Q: The target is the bacterial ribonuclease VapC: MISLDTTFLIDLQREMAGTGVGPASRWLTENEEDCGVCAICLGELAEGLPQPDHPVLDYLLQRFVLLPVDRSVALSYGKLVRLLRSRGKLIGTNDLWIAATALAHGIPLLTRNLEELRQVPGLRVMTY

The starting binder is a nanobody: DVQLQASGGGSVQAGGSLRLSCVASQNISNALSVGWYRQVPGSQRERVALIIFNAPDYAGSVEGRFTISRDNAKNSIYLQMNNLKPEDSAVYYCRANLRSVYWGQGTQVTVSS

Co-folded model of the target and the binder:
Amino acid sequence: MISLDTTFLIDLQREMAGTGVGPASRWLTENEEDCGVCAICLGELAEGLPQPDHPVLDYLLQRFVLLPVDRSVALSYGKLVRLLRSRGKLIGTNDLWIAATALAHGIPLLTRNLEELRQVPGLRVMTY
Amino acid sequence: DVQLQASGGGSVQAGGSLRLSCVASQNISNALSVGWYRQVPGSQRERVALIIFNAPDYAGSVEGRFTISRDNAKNSIYLQMNNLKPEDSAVYYCRANLRSVYWGQGTQVTVSS
């Protein structure tokens, strides 16, 4: 399984809405792994949509596995925040939740935000 | 679980035409992509033609000669192959990308000089 980040979901939504085949849809077409969506990423996508119950949200939830914030994710987040603070690293809170979700599931994260996410110990990072 | 059944392969002379069909066991209308790959023995499968969302996407070697289409009411994907060349000889596999990726069993296309 591969966790999809917010930038991928935004690109995919734009390609679906009519910009045509692009990097997100091409990557997804060639991928044979199951994909998951972190709950934080879904919320970030929804923030940018023209209406709060936009049909794309239901489509994405039927297409991908929702990765909720459960106890395992929450404890992974707490451990990650303590570790990065001790090293003086500044990473945005939402990116830490997204990374903690991928770490708790033991799966790679697909993102275009490589520079920040490389600072997360044990996180496998992929790009598209 | 989706099953794909490919058919319509055969032998033709160069310059000829064939039409491949692929029937899905379930509705595939909301697939991310549907289409065709081909494989020559000893090589990896290569993309031939896909419909990604609503847009066709062709390999350069077949553009202008092949036409992909689908009929969602029949859960079917088609490949019209015109002006066939010996290098088009391969096993053609249909593929549907839904929540998971599904492959058909393939259909042989043989183009003789």

Where do they meet?

A: On a largely helical patch of the target, with the hydrophobic L12, M16, V21 and L28 near T29, the basic R26 and R63, and an acidic loop from E32 to D34. The nanobody, numbered sequentially rather than by an antibody scheme, approaches with all three CDR loops. Every structure and outcome here is computed, not measured. Each trial alters the incumbent, the best design so far.

Q: Is the binder worse after L32→Y and R95→Y?

A: Yes, it is predicted to bind worse. Its L32 in CDR1 lay against target L28 and T29, and its R95 in CDR3 hydrogen-bonded to the T29 backbone. With the tyrosines, no reliable pose emerges, and either could be responsible.

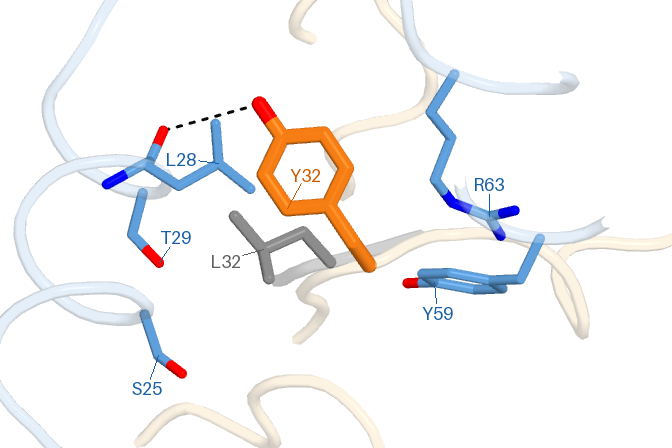
Binder L32→Y near target L28, T29 and R63, with the old side chain gray, the new one orange and target residues blue. Throughout, dashed lines are the polar contacts of just the one model drawn; a bond that most other predictions lack is treated as absent in the text.

Q: What do I52→L and R95→P do to complex formation?

A: It is predicted to be disfavoured. Binder I52 in CDR2 rested on target V21 and T29. Leucine keeps the greasy character, but proline cannot replace arginine's hydrogen bond and may distort the base of CDR3. The docking becomes uncertain.

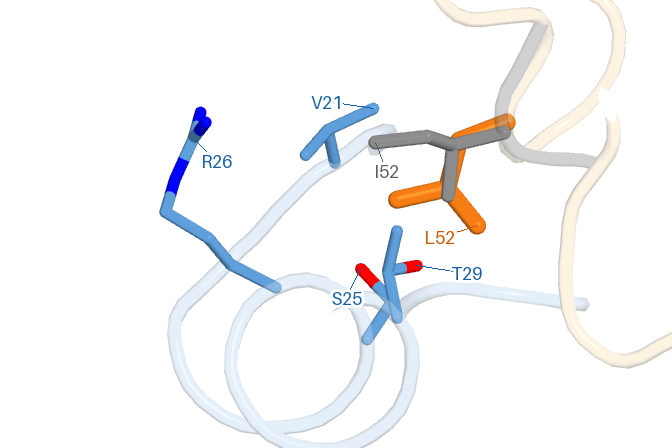
Binder I52→L, laid onto the earlier pose, beside target V21 and T29.

Q: Would F53→L with D57→W be expected to raise or lower binding?

A: They are predicted to lower it. Both sit in CDR2, where F53 covered target L12, M16 and S25, and D57 formed a salt bridge with target R26. The swaps remove a ring and a charge partner together, and no dependable pose remains.

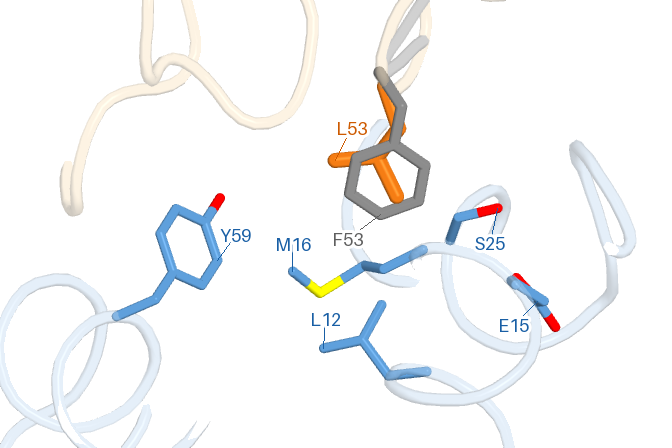
Binder F53→L, laid onto the earlier pose, near target L12, M16 and S25.

Q: How does S100→G with V101→D stack up against the incumbent?

A: Behind it in the predictions. In CDR3, S100 grazed target D34 and V101 leaned on target E32. The new placement is unclear, but an aspartate facing that acidic loop would plausibly be repelled.

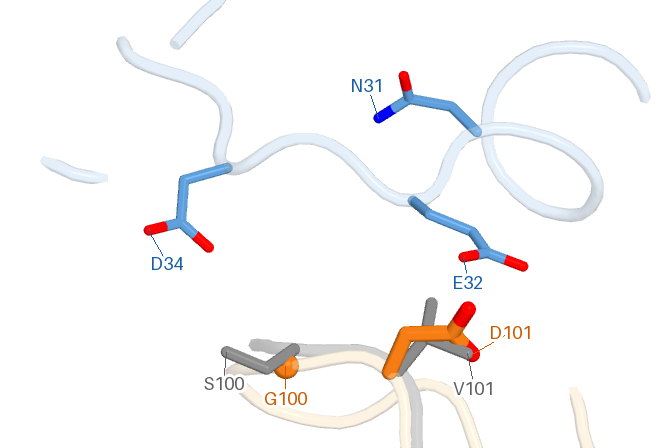
Binder V101→D and S100→G, laid onto the earlier pose, near target E32 and D34.

Q: Do L32→I and D57→N make the association less stable?

A: Yes, it is expected to be less stable, with no settled pose. Isoleucine changes the shape presented to target L28 and T29, while asparagine removes the charge that paired with target R26. Even conservative swaps may matter here.

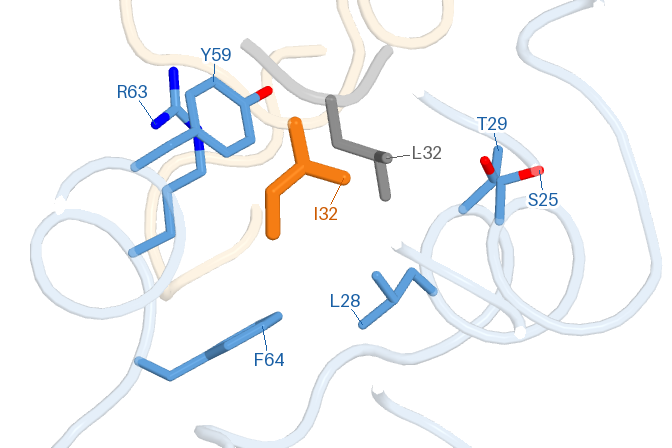
Binder L32→I near target L28 and T29.

Q: Do A31→V and D57→Y weaken predicted binding?

A: Yes, as modelled. Binder A31 in CDR1 had no lasting contact, whereas tyrosine at 57 again gives up the salt bridge to target R26. That loss may explain the uncertain docking, though valine could contribute.

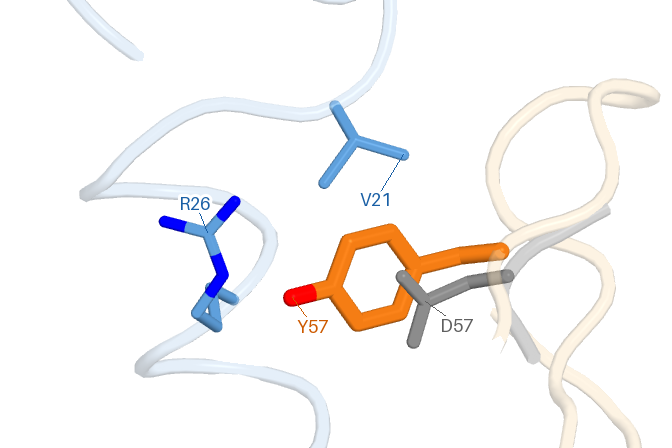
Binder D57→Y beside target V21 and R26.

Q: Is the binder worse after I52→D and R95→L?

A: Yes, it is predicted to bind worse, and its position is unresolved. Aspartate puts a charge where isoleucine met target V21, and leucine's side chain cannot hydrogen-bond to the target T29 backbone. Both are plausible costs.

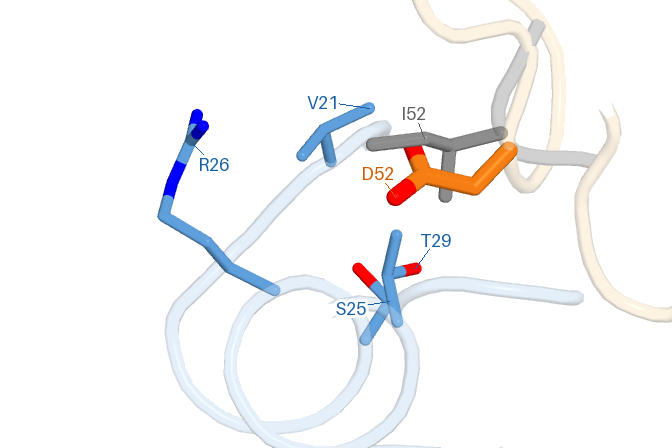
Binder I52→D, laid onto the earlier pose, near target V21, R26 and T29.

Q: What do A31→I and S100→G do to complex formation?

A: It is predicted to be disfavoured, with no trustworthy pose. Binder A31 had no regular partner and S100 only brushed target D34, so the contacts do not explain this.

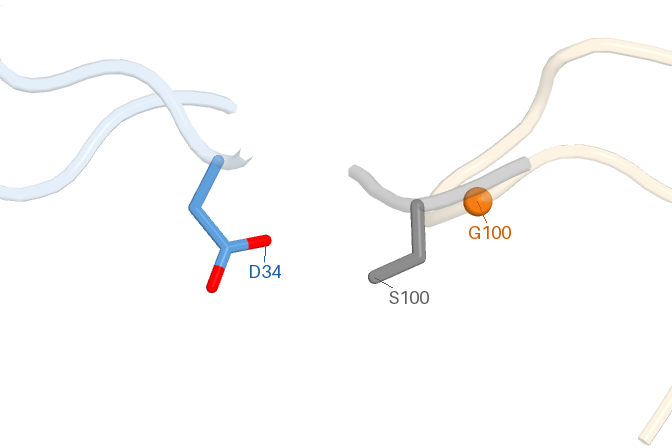
Binder S100→G beside target D34.

Q: Would F53→Y with R95→S be expected to raise or lower binding?

A: Lower it, as modelled. Tyrosine keeps the ring that faced target L12 and M16, but serine is probably too short for arginine's bond to the target T29 backbone. No clear pose emerges, and the starting design is still the incumbent.

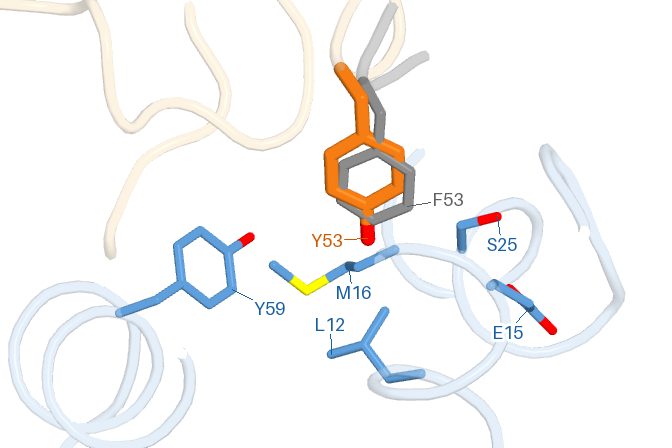
Binder F53→Y near target L12, M16 and S25.

Q: How does F53→Y with N97→R stack up?

A: Ahead in the predictions, so both swaps carry forward. Binder N97 in CDR3 hydrogen-bonded to target R63 and the backbone of L28 and T29. Arginine instead reaches the backbone of target N31 and E33, where its positive charge should suit the acidic loop. Binder Y53 keeps target M16 and trades L12 and S25 for Y59.

Target R63 loses its backbone bonds from binder L98 and R99, but gains one from N30, along with packing from L32, which leaves target T29. Since Y53 also appeared in the previous trial, adding R97 and keeping R95 may both matter.

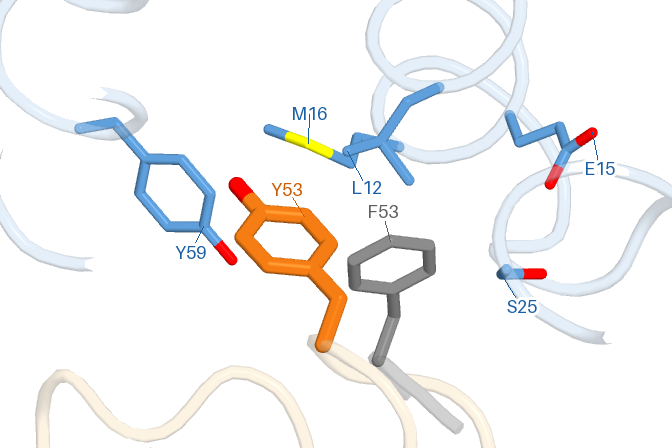
Binder F53→Y among target L12, M16, S25 and Y59.

Q: Do N30→G and L98→P make the association less stable?

A: No, predicted stability is about the same, and the incumbent stays. In CDR1, glycine loses N30's packing on target R63 but keeps the backbone hydrogen bond, which needs no side chain. In CDR3, proline skims R63 just as leucine did.

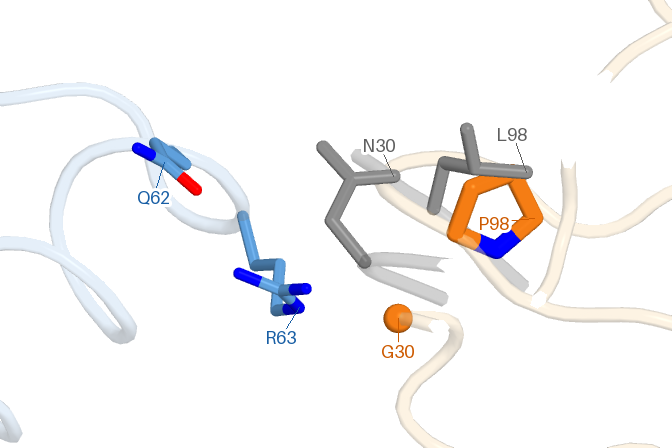
Binder N30→G and L98→P near target Q62 and R63.

Q: Do N30→Y and L32→E weaken predicted binding?

A: No, modelled binding looks unaffected, and neither is kept. Binder Y30 loses hold of target R63. The glutamate gives up target L28 but forms a salt bridge with R63 and a hydrogen bond to Y59. Binder S33, I52 and Y53 gain contacts, while CDR3 loses bonds to target E33, D34 and L61. The gains and losses seem to cancel.

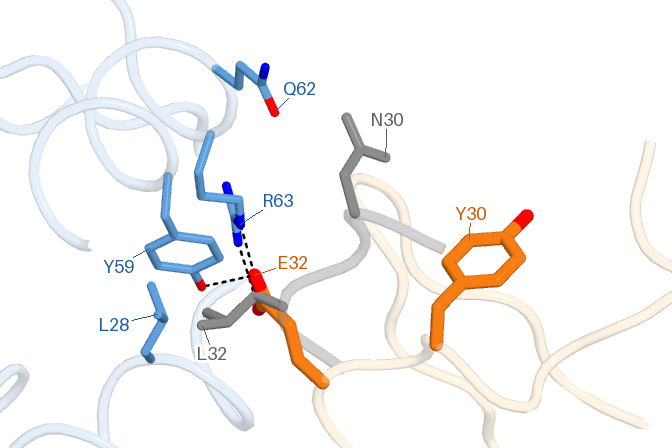
Binder L32→E and N30→Y near target L28, Y59 and R63.

Q: Is the binder worse after Y53→F and R97→D?

A: Yes, it is predicted to bind far worse, with no reliable pose. Phenylalanine merely restores the starting residue, so suspicion falls on aspartate. It cannot donate arginine's hydrogen bonds to the backbone of target N31 and E33, and it brings negative charge to an acidic loop.

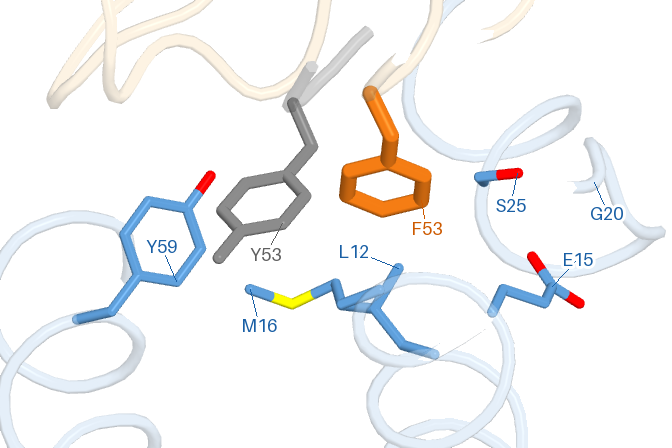
Binder Y53→F near target M16 and Y59.

Q: What do I52→K and R97→F do to complex formation?

A: It is predicted to be strongly disfavoured, and the docking is uncertain. Binder I52 only lightly touches target G20, S25 and T29 in this incumbent, so the more obvious loss is R97's hydrogen bonding, which phenylalanine cannot supply. Lysine may also hurt, given target R26 nearby.

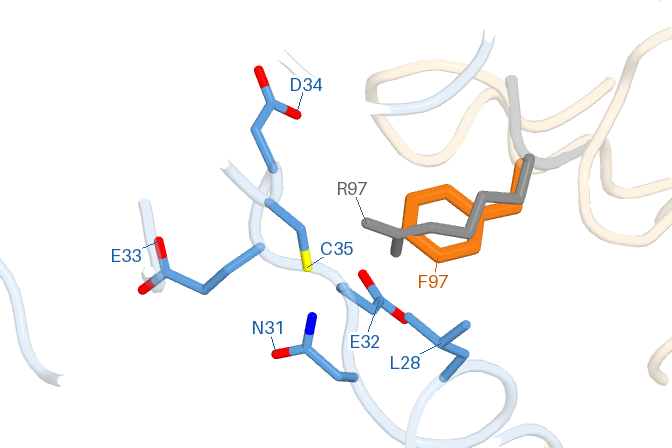
Binder R97→F, laid onto the earlier pose, near target N31, E32 and E33.

Q: Would L32→F with D57→E be expected to raise or lower binding?

A: They are predicted to raise it substantially, and this becomes the incumbent. Binder L32 touched target L28 and R63, whereas the larger phenylalanine settles against L12, S25 and L28, a mostly hydrophobic surface. Binder D57 no longer had a steady partner, but the longer glutamate restores the salt bridge to target R26 and lies against V21. Binder I52 also firms up on target T29, and R95 gains a salt bridge with target E32. Neither swap can take the credit alone.

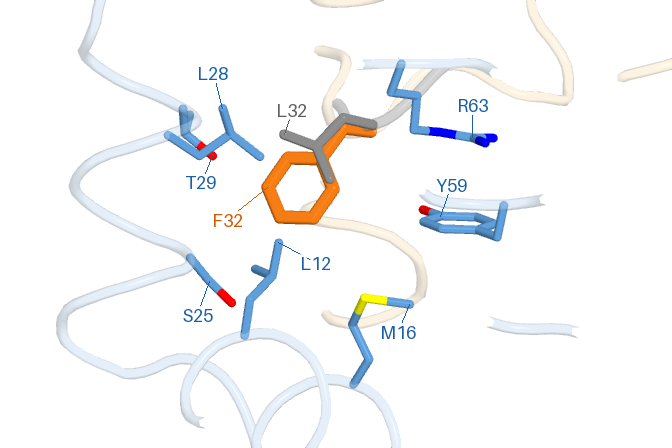
Binder L32→F among target L12, S25, L28 and R63.

Q: How does I52→K with R97→W stack up?

A: Far behind in the predictions, without a dependable pose. Lysine puts a charge where I52 met target V21 and T29. Tryptophan is uncharged and probably cannot reproduce R97's bonds to the backbone of target L28, N31 and E33.

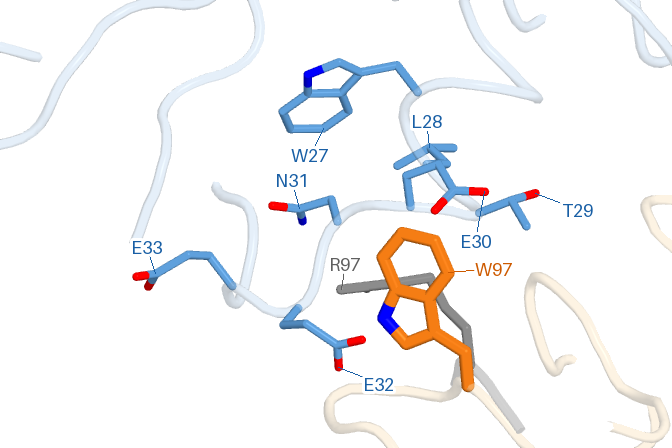
Binder R97→W near target L28, N31 and E33.

Q: Do F32→Q and S100→Q make the association less stable?

A: Yes, it is expected to be much less stable. Binder Q32 keeps target L28 and hydrogen-bonds to T29, but loses L12 and S25. Binder Q100 only grazes target D34, to which serine was hydrogen-bonded. Binder S33 also loses target T29, and R95 and the framework's W103 let go of target E32. One new polar bond apparently cannot offset all that.

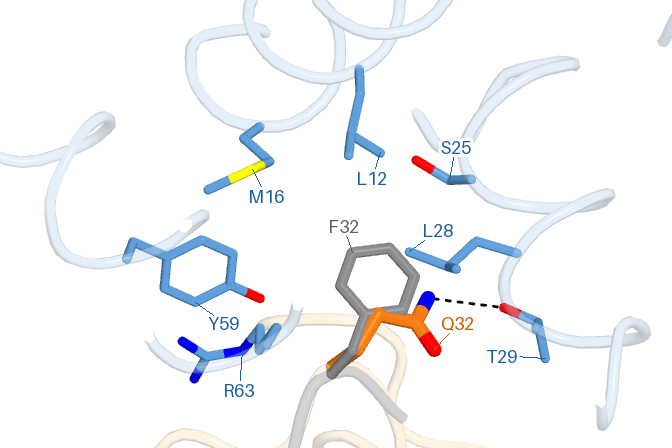
Binder F32→Q among target L12, S25, L28 and T29.

Q: Which design comes out best?

A: The one carrying L32→F, F53→Y, D57→E and N97→R. It has a confidently modelled interface and is predicted to bind far better than the start: DVQLQASGGGSVQAGGSLRLSCVASQNISNAFSVGWYRQVPGSQRERVALIIYNAPEYAGSVEGRFTISRDNAKNSIYLQMNNLKPEDSAVYYCRARLRSVYWGQGTQVTVSS

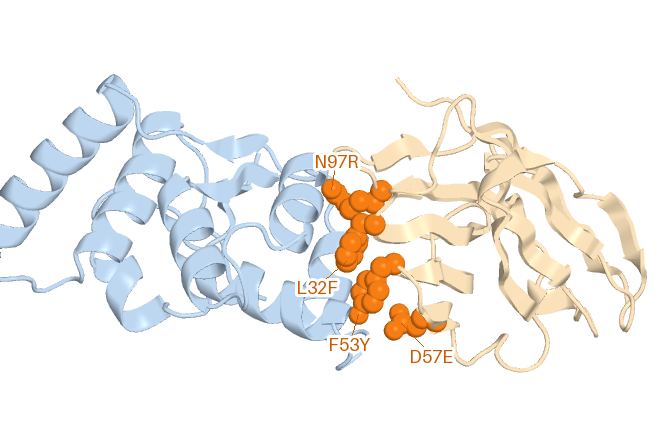
The whole final complex, with the target pale blue, the binder pale orange and the side chains that differ from the start as orange spheres.

Q: What does this target want from a binder?

A: The predictions favor nonpolar cover for its helical patch: binder F32 on target L12, S25 and L28, I52 on V21 and T29, and an aromatic ring at 53, here tyrosine on E15 and M16. Beside these, they favor an acid at binder position 57 long enough to reach target R26.

In CDR3 they favor arginines at 95 and 97, which bond to the target's backbone around L28 to E33, with R95 also pairing with target E32. Binder R99 holds the backbone of target L61 and F64, while S100, V101 and W103 meet the acidic loop. Binder positions 30 and 98 look more tolerant.

They count against acids at binder 97 or 101, aromatics in place of either of those arginines, a charge at 52, a neutral residue at 57, and giving up F32 and S100 together. Because the swaps came in pairs, these preferences for single positions remain inferences.